# Editing a nanobody against an actinomycete histidine kinase

The target was a histidine kinase from Actinomycetes, possibly just one domain of the protein. The binding site spanned a helix, the neighbouring strands and nearby loops.

Target sequence: MIDELRRLVHGMMPAALLERGLVAATEDLVDRVPIPTDLDVDAAADRLPPAVESTAYFVVAESLANAVKHARASALAVRLGRVDGLLRIEVRDDGVGGARIGGRGLRGMADRVDALGGQLSVDSPLDQGTRIVADVPCGS

Starting nanobody: QVQLQESGGGLVQAGGSLRLSCAVSGITFDDADMYWYRQAPGKQRELVAIILSGGSTIYADSAKGRFTISRDNTKNTVYLQMDNLKPEDTAVYYCNADLDDEQYWGQGTQVTVSS

Here is the predicted structure of the unmutated complex.
């Protein structure tokens, strides 16, 4: 399960992302997660430039995989929203926190978000879960 | 001998700005990931910002929109620009370098934000 998610993220974009867009691909990801996951998606978070959609998908997939592998969480939440010309991607868990930022997944997220002129934020206090937020410029 | 020397701390009124610097010697700075942490009295040390060796940045939520981390590889120096400072930003700020799974810490610089 975790290995399957990571292969998808690192290998290639899934057919759902290419054919049906970010919202549908995110729904498919959430359906595969073995932890109860709340998904809240803004209708405007679809039909975005391919680079923005692929980056958002990577952030969600990698954040979910990290939560499943490391957090010992009982609940996850994913939010996709469009705010002031930015796509905001938020993934949150109620797990153990204390995430090591130098991990390969977080570096990959940071590099992709930065390449698009965006900003990645992480809060992971011990015993209070992890919250990852990416803001990616998406045009008008 | 690896040395990290922070500077630029001090006393500032709320709403003000400070720029912290951390000069690094004794490692290959261009290959290091650079961190700023802070620790207020009685609290855990917490992440503020990261700049990776490739230049990508990550911020804590409390720093987002107010703080900017940057690096100058020609001077082996990492910076933290802190704007719109609040009393809750009062802490000792620590520079940290991560290279090849080895971590190096500075001694810290005090930032005090008064009302």
């Amino acid at each position: 399960m975790i290995d399957e998610l990571r292969r998808l993220v690192h290998g290639m974009m899934p057919a759902a992302l290419l054919e049906r867009g970010l919202v549908a691909a995110t729904e498919d990801l959430v359906d595969r997660v073995p932890i109860p996951t709340d998904l809240d998606v803004d209708a405007a978070a679809d039909r975005l430039p391919p680079a923005v959609e692929s980056t958002a998908y990577f952030v969600v997939a990698e954040s979910l995989a990290n939560a499943v592998k490391h957090a010992r969480a009982s609940a996850l939440a994913v939010r996709l929203g469009r705010v002031d010309g930015l796509l905001r991607i938020e993934v949150r868990d109620d797990g153990v926190g204390g995430a090591r930022i130098g991990g390969r997944g977080l570096r990959g997220m940071a590099d992709r978000v930065d390449a698009l002129g965006g900003q990645l934020s992480v809060d992971s206090p011990l015993d209070q879960g992890t919250r990852i937020v990416a803001d990616v410029p998406c045009g008008s | 001998q690896v040395q990290l020397q922070e500077s630029g701390g001090g006393l500032v009124q709320a709403g003000g700005s400070l720029r912290l610097s951390c000069a690094v010697s004794g490692i290959t700075f261009d290959d290091a990931d650079m961190y700023w942490y802070r620790q207020a009295p009685g609290k855990q040390r917490e992440l503020v910002a990261i700049i990776l060796s490739g230049g990508s940045t990550i911020y804590a939520d409390s720093a987002k929109g107010r703080f900017t981390i940057s690096r100058d590889n020609t001077k082996n120096t990492v910076y933290l620009q802190m704007d719109n400072l609040k009393p809750e930003d009062t802490a000792v700020y620590y520079c940290n370098a991560d290279l090849d799974d080895e971590q190096y810490w500075g001694q810290g610089t005090q930032v005090t934000v008064s009302s």

Residues are numbered sequentially along each chain, not by an antibody scheme. All structures and binding effects here were computed; none was measured.

At the start, the binder's CDR2 lay against the target's helix and strands, with the backbone of its Tyr59 hydrogen-bonded to the target's Leu120 and Val122. Salt bridges from CDR1, CDR3 and the framework surrounded this patch.

## Trial 1: I58Y

The binder's Ile58, in CDR2, rested against the target's Ala110, Leu120 and Val122. Computed for I58Y: much weaker binding. No reliable pose emerged, perhaps because an aromatic ring was too large for the space between helix and strand.

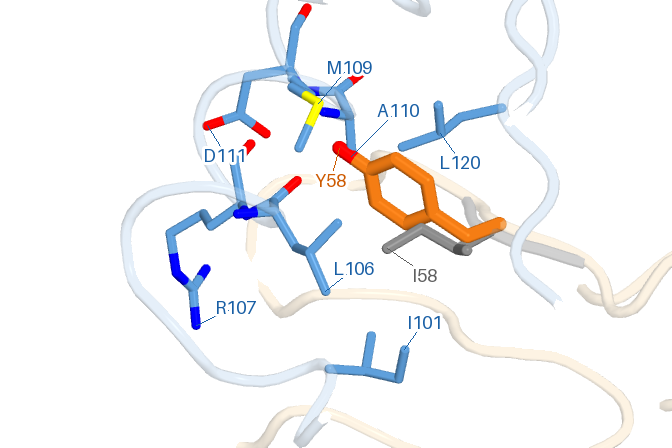
I58Y laid onto the earlier pose near the target's Ala110 and Leu120, with the old side chain gray, the new one orange and target residues blue. Dashes in these pictures mark polar contacts in a single prediction; the discussion ignores those that don't recur across predictions.

## Trial 2: S56E

The binder's Ser56, also in CDR2, touched the target's Ala110 and hydrogen-bonded to its Asp111. S56E likely made the binder far looser than the running best. Its placement was uncertain, but glutamate plausibly brought both bulk and repulsive charge to an acidic stretch of helix.

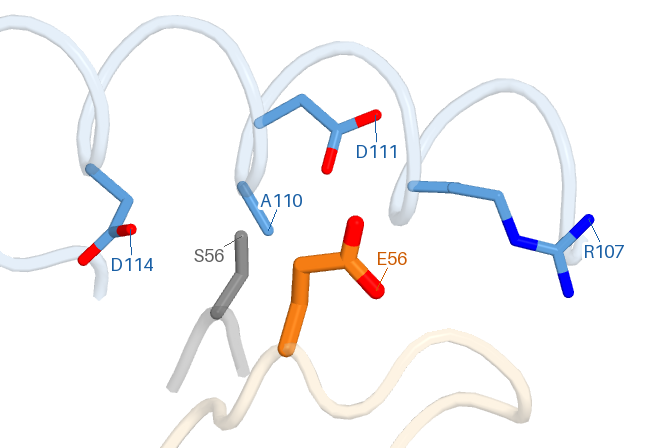
S56E with the target's Ala110, Asp111 and Asp114.

## Trial 3: D33E

In CDR1, the binder's Asp33 formed a salt bridge with the target's Arg107. Were the binder to take on D33E, the predicted result would be a loss of binding. Glu33 kept the bridge, and the binder's Gln44 gained contact with the target's Leu126, so the contacts did not explain the loss.

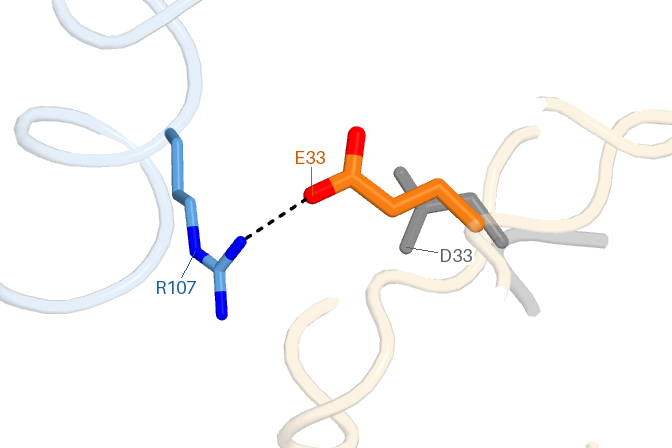
D33E with the target's Arg107.

## Trial 4: I50L

The binder's Ile50, in CDR2, leaned on the target's loop residue Ile101. For I50L, the computation gave weaker binding. The complex could not be modelled with confidence; leucine's different branching may have fitted poorly.

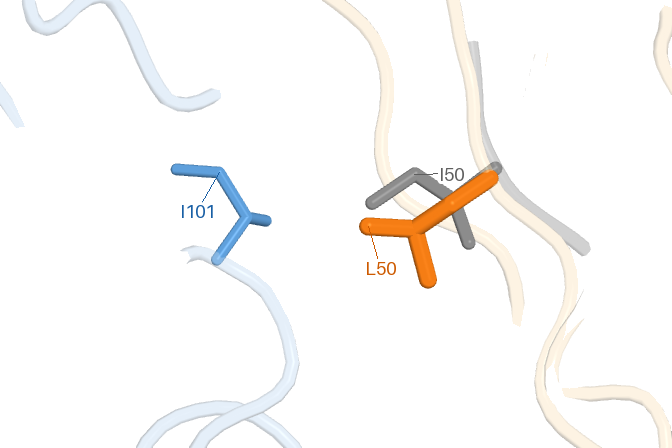
I50L with the target's Ile101.

## Trial 5: T57W

The binder's Thr57, in CDR2, only grazed the target's Leu120. T57W likely left the binder much looser than the running best. No dependable pose was found, and I suspect the light contact did not mean there was room for an indole.

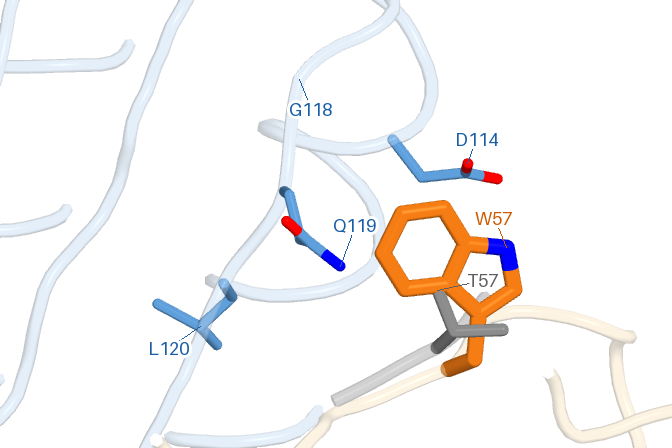
T57W with the target's Asp114, Gln119 and Leu120.

## Trial 6: D33S

This edit removed the carboxylate that paired the binder's Asp33 with the target's Arg107. With D33S, the expected result would be a large loss of binding. The pose was unresolved. Taken with Glu33, this suggested that the charge mattered most, and that aspartate's length suited the position too.

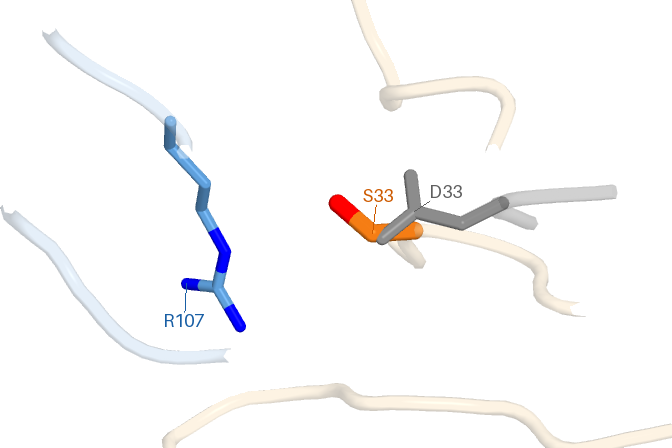
D33S with the target's Arg107.

## Trial 7: I58L

Here an isomer replaced the binder's Ile58, which touched the target's Ala110, Leu120 and Val122. Computed for I58L: far weaker binding, with no trustworthy pose. Size and hydrophobicity were essentially unchanged, which pointed to shape: isoleucine branches at the beta carbon, leucine one carbon further out.

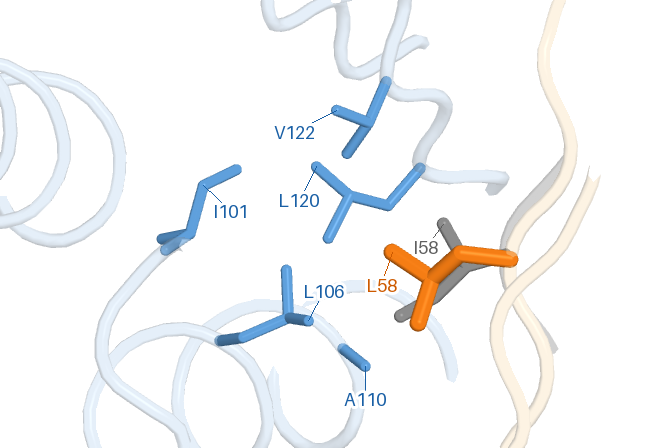
I58L with the target's Ala110, Leu120 and Val122.

## Trial 8: D98W

In CDR3, the binder's Asp98 made a salt bridge to the target's Arg100. D98W likely made the binder looser than the running best. Trp98 merely brushed the arginine, apparently a poor substitute for the charge pair.

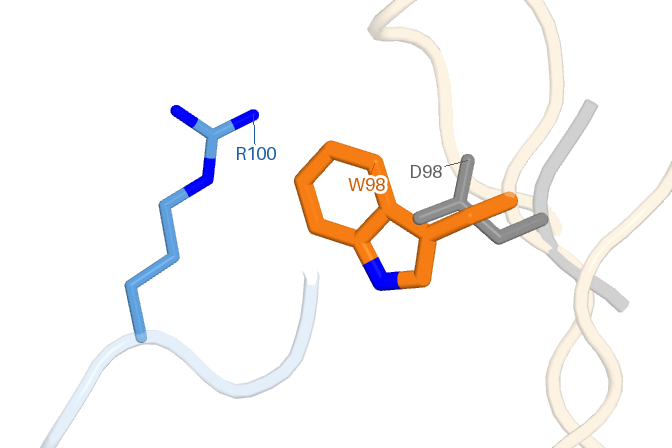
D98W with the target's Arg100.

## Trial 9: D98E

This edit lengthened the binder's Asp98, partner of the target's Arg100, by one methylene. Were the binder to adopt D98E, predicted binding would improve, and it became the running best. Glu98 retained the salt bridge, perhaps at a more comfortable reach. The binder's Gln44 also met the target's Leu126, but that had happened with D33E too, so it was a doubtful explanation.

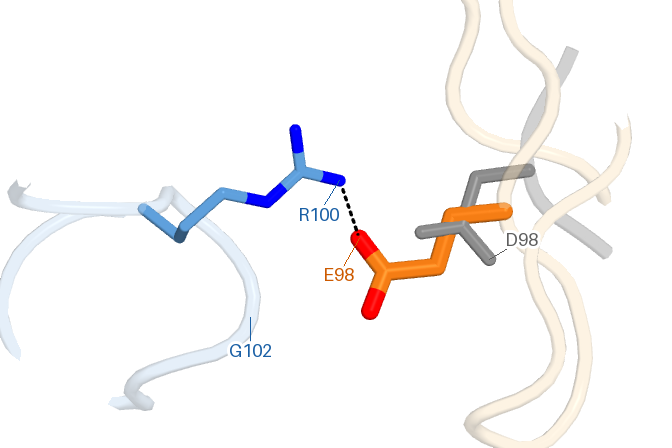
D98E with the target's Arg100 and Gly102.

## Trial 10: S56L

With Glu98 carried forward, the binder's Ser56 touched the target's Ala110 and Asp114 and hydrogen-bonded to Asp111. Computed for S56L: much weaker binding. The model settled on no clear pose. Leucine could not make the serine's side-chain hydrogen bond and probably crowded the helix.

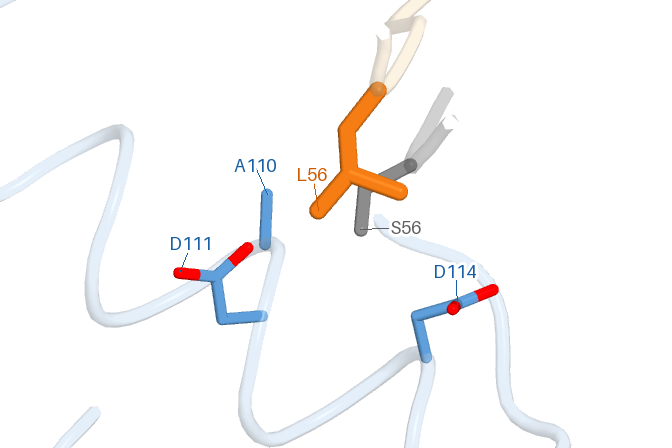
S56L with the target's Ala110, Asp111 and Asp114.

## Trial 11: I58N

The binder's Ile58 now contacted the target's Ile101, Ala110, Leu120, Ser121 and Val122. I58N likely made the binder far looser than the running best. Docking was uncertain, but asparagine lacks a beta branch and would have put a polar amide in mostly nonpolar surroundings.

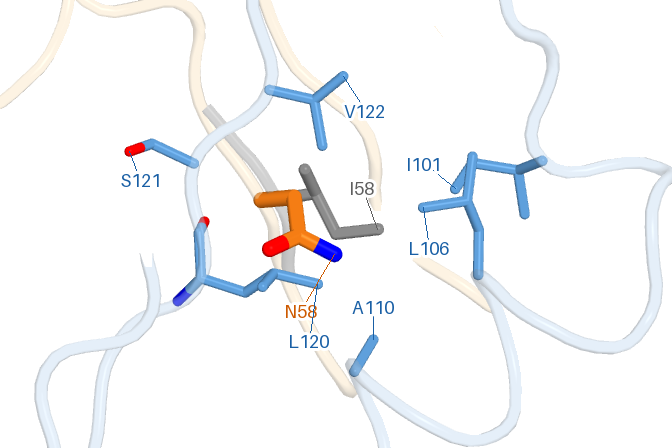
I58N laid onto the earlier pose near the target's Ile101, Leu120 and Val122.

## Trial 12: S56D

This edit placed a short acid at the binder's Ser56, beside the target's Ala110, Asp111 and Asp114. With S56D, the predicted result would be a large loss of binding. No convincing pose was obtained. Repulsion was plausible, but since neutral leucine had also fared badly, the common thread seemed to be losing a small hydrogen-bond donor.

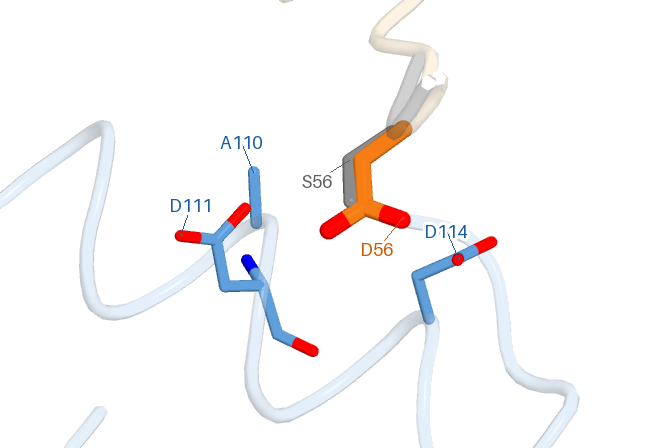
S56D with the target's Ala110, Asp111 and Asp114.

## Trial 13: I50G

This edit removed the side chain of the binder's Ile50, which touched the target's Ile101. Computed for I50G: essentially unaltered binding, so the running best kept isoleucine. Gly50 made no lasting target contact; the binder's Glu98 gained the target's Gly102, while its Ile58 lost Leu120. Position 50 apparently contributed little, although an ill-fitting side chain there could interfere.

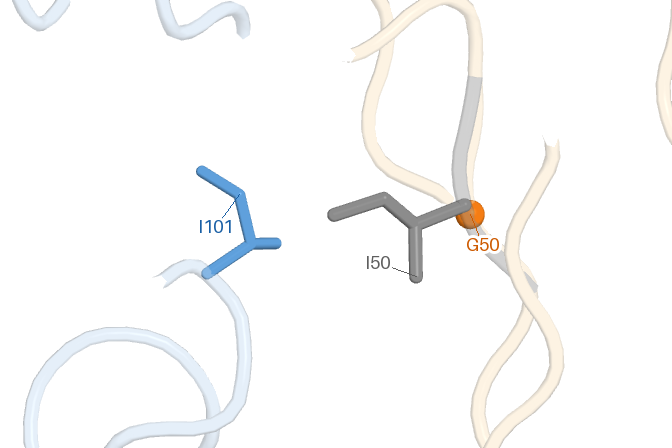
I50G with the target's Ile101.

## Trial 14: L52F

The binder's Leu52, in CDR2, lay against the target's Arg107. L52F likely made the binder tighter than the running best, and was carried forward. Phe52 reached the target's Gly102 and Ala110 as well as Arg107, the ring presumably covering more surface. The binder's Ser56 added packing with the target's Asp111, its Thr57 gained a backbone hydrogen bond to Asp114, and its Ile58 met Leu106.

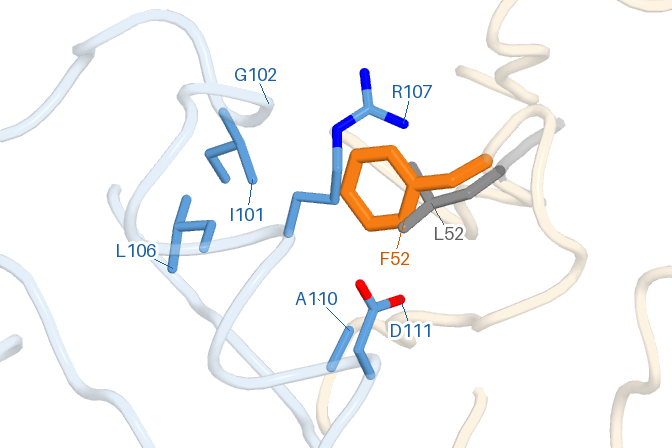
L52F with the target's Gly102, Arg107 and Ala110.

## Trial 15: I58V

The binder's Ile58 now sat among the target's Leu106, Ala110, Leu120, Ser121 and Val122. Were the binder to take on I58V, the expected result would be improved binding, and this became the running best. Val58 kept all those contacts except Ala110, while the binder's Phe52 exchanged the target's Gly102 for Leu106. Keeping the beta branch while shedding one carbon may have let CDR2 seat more snugly.

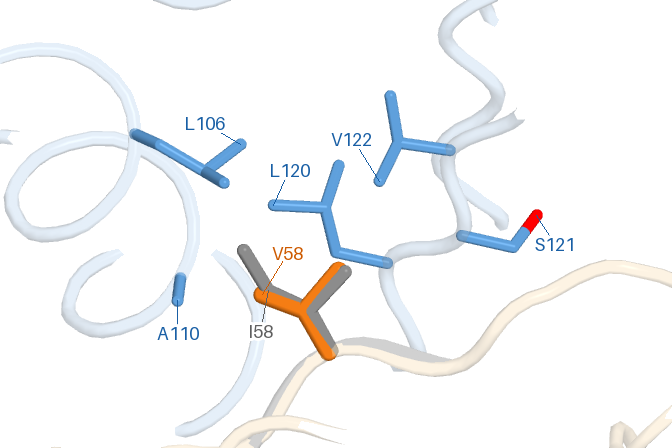
I58V with the target's Leu106, Leu120 and Val122.

## Trial 16: V58Y

The binder's Val58 contacted the target's Leu106, Leu120, Ser121 and Val122. Computed for V58Y: far weaker binding, without a credible pose. As in the starting background, the ring was probably too bulky.

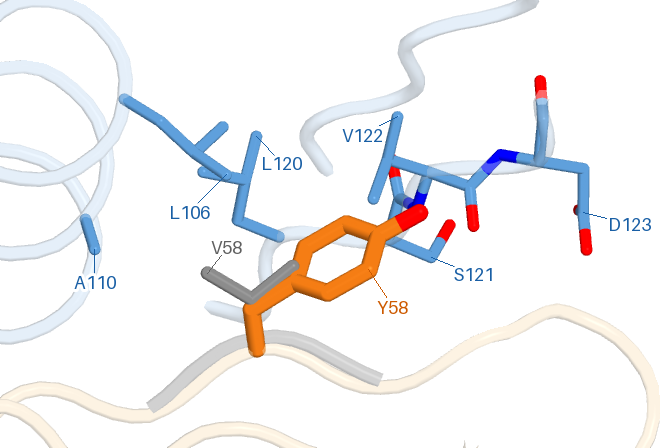
V58Y laid onto the earlier pose near the target's Leu106, Leu120 and Val122.

## What this target wants from a binder

The best design overall was L52F+I58V+D98E, predicted to bind far better than the start, with a confidently modelled interface.

Final nanobody: QVQLQESGGGLVQAGGSLRLSCAVSGITFDDADMYWYRQAPGKQRELVAIIFSGGSTVYADSAKGRFTISRDNTKNTVYLQMDNLKPEDTAVYYCNAELDDEQYWGQGTQVTVSS

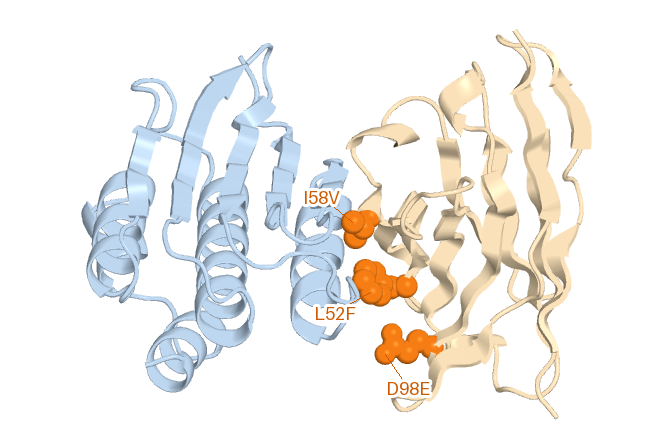
The whole final complex, with the target pale blue, the binder pale orange and the side chains that differ from the start as orange spheres.

The predictions favored a closely fitted CDR2. Binder position 58 wanted a compact, beta-branched hydrophobe against the target's Leu106, Leu120 and Val122, with valine best among those tried. Position 52 favored phenylalanine over the target's Leu106, Arg107 and Ala110, and position 56 favored serine, hydrogen-bonded to its Asp111.

Around this core, the predictions favored acids of the appropriate length: the binder's Asp33 for the target's Arg107, and its Glu98 for Arg100. In the final model, the binder's Tyr35, Tyr37, Asn96 and Gln103 also contacted that Arg100. The binder's Tyr59 backbone pairing persisted, as did salt bridges from its Asp61 and Lys64 to the target's Arg131 and Asp135, though none of these binder positions was edited.

On the binder, the predictions argued against tyrosine, leucine or asparagine at 58, acids or leucine at 56, tryptophan at 57, leucine at 50, and giving up the charge at 33 or 98.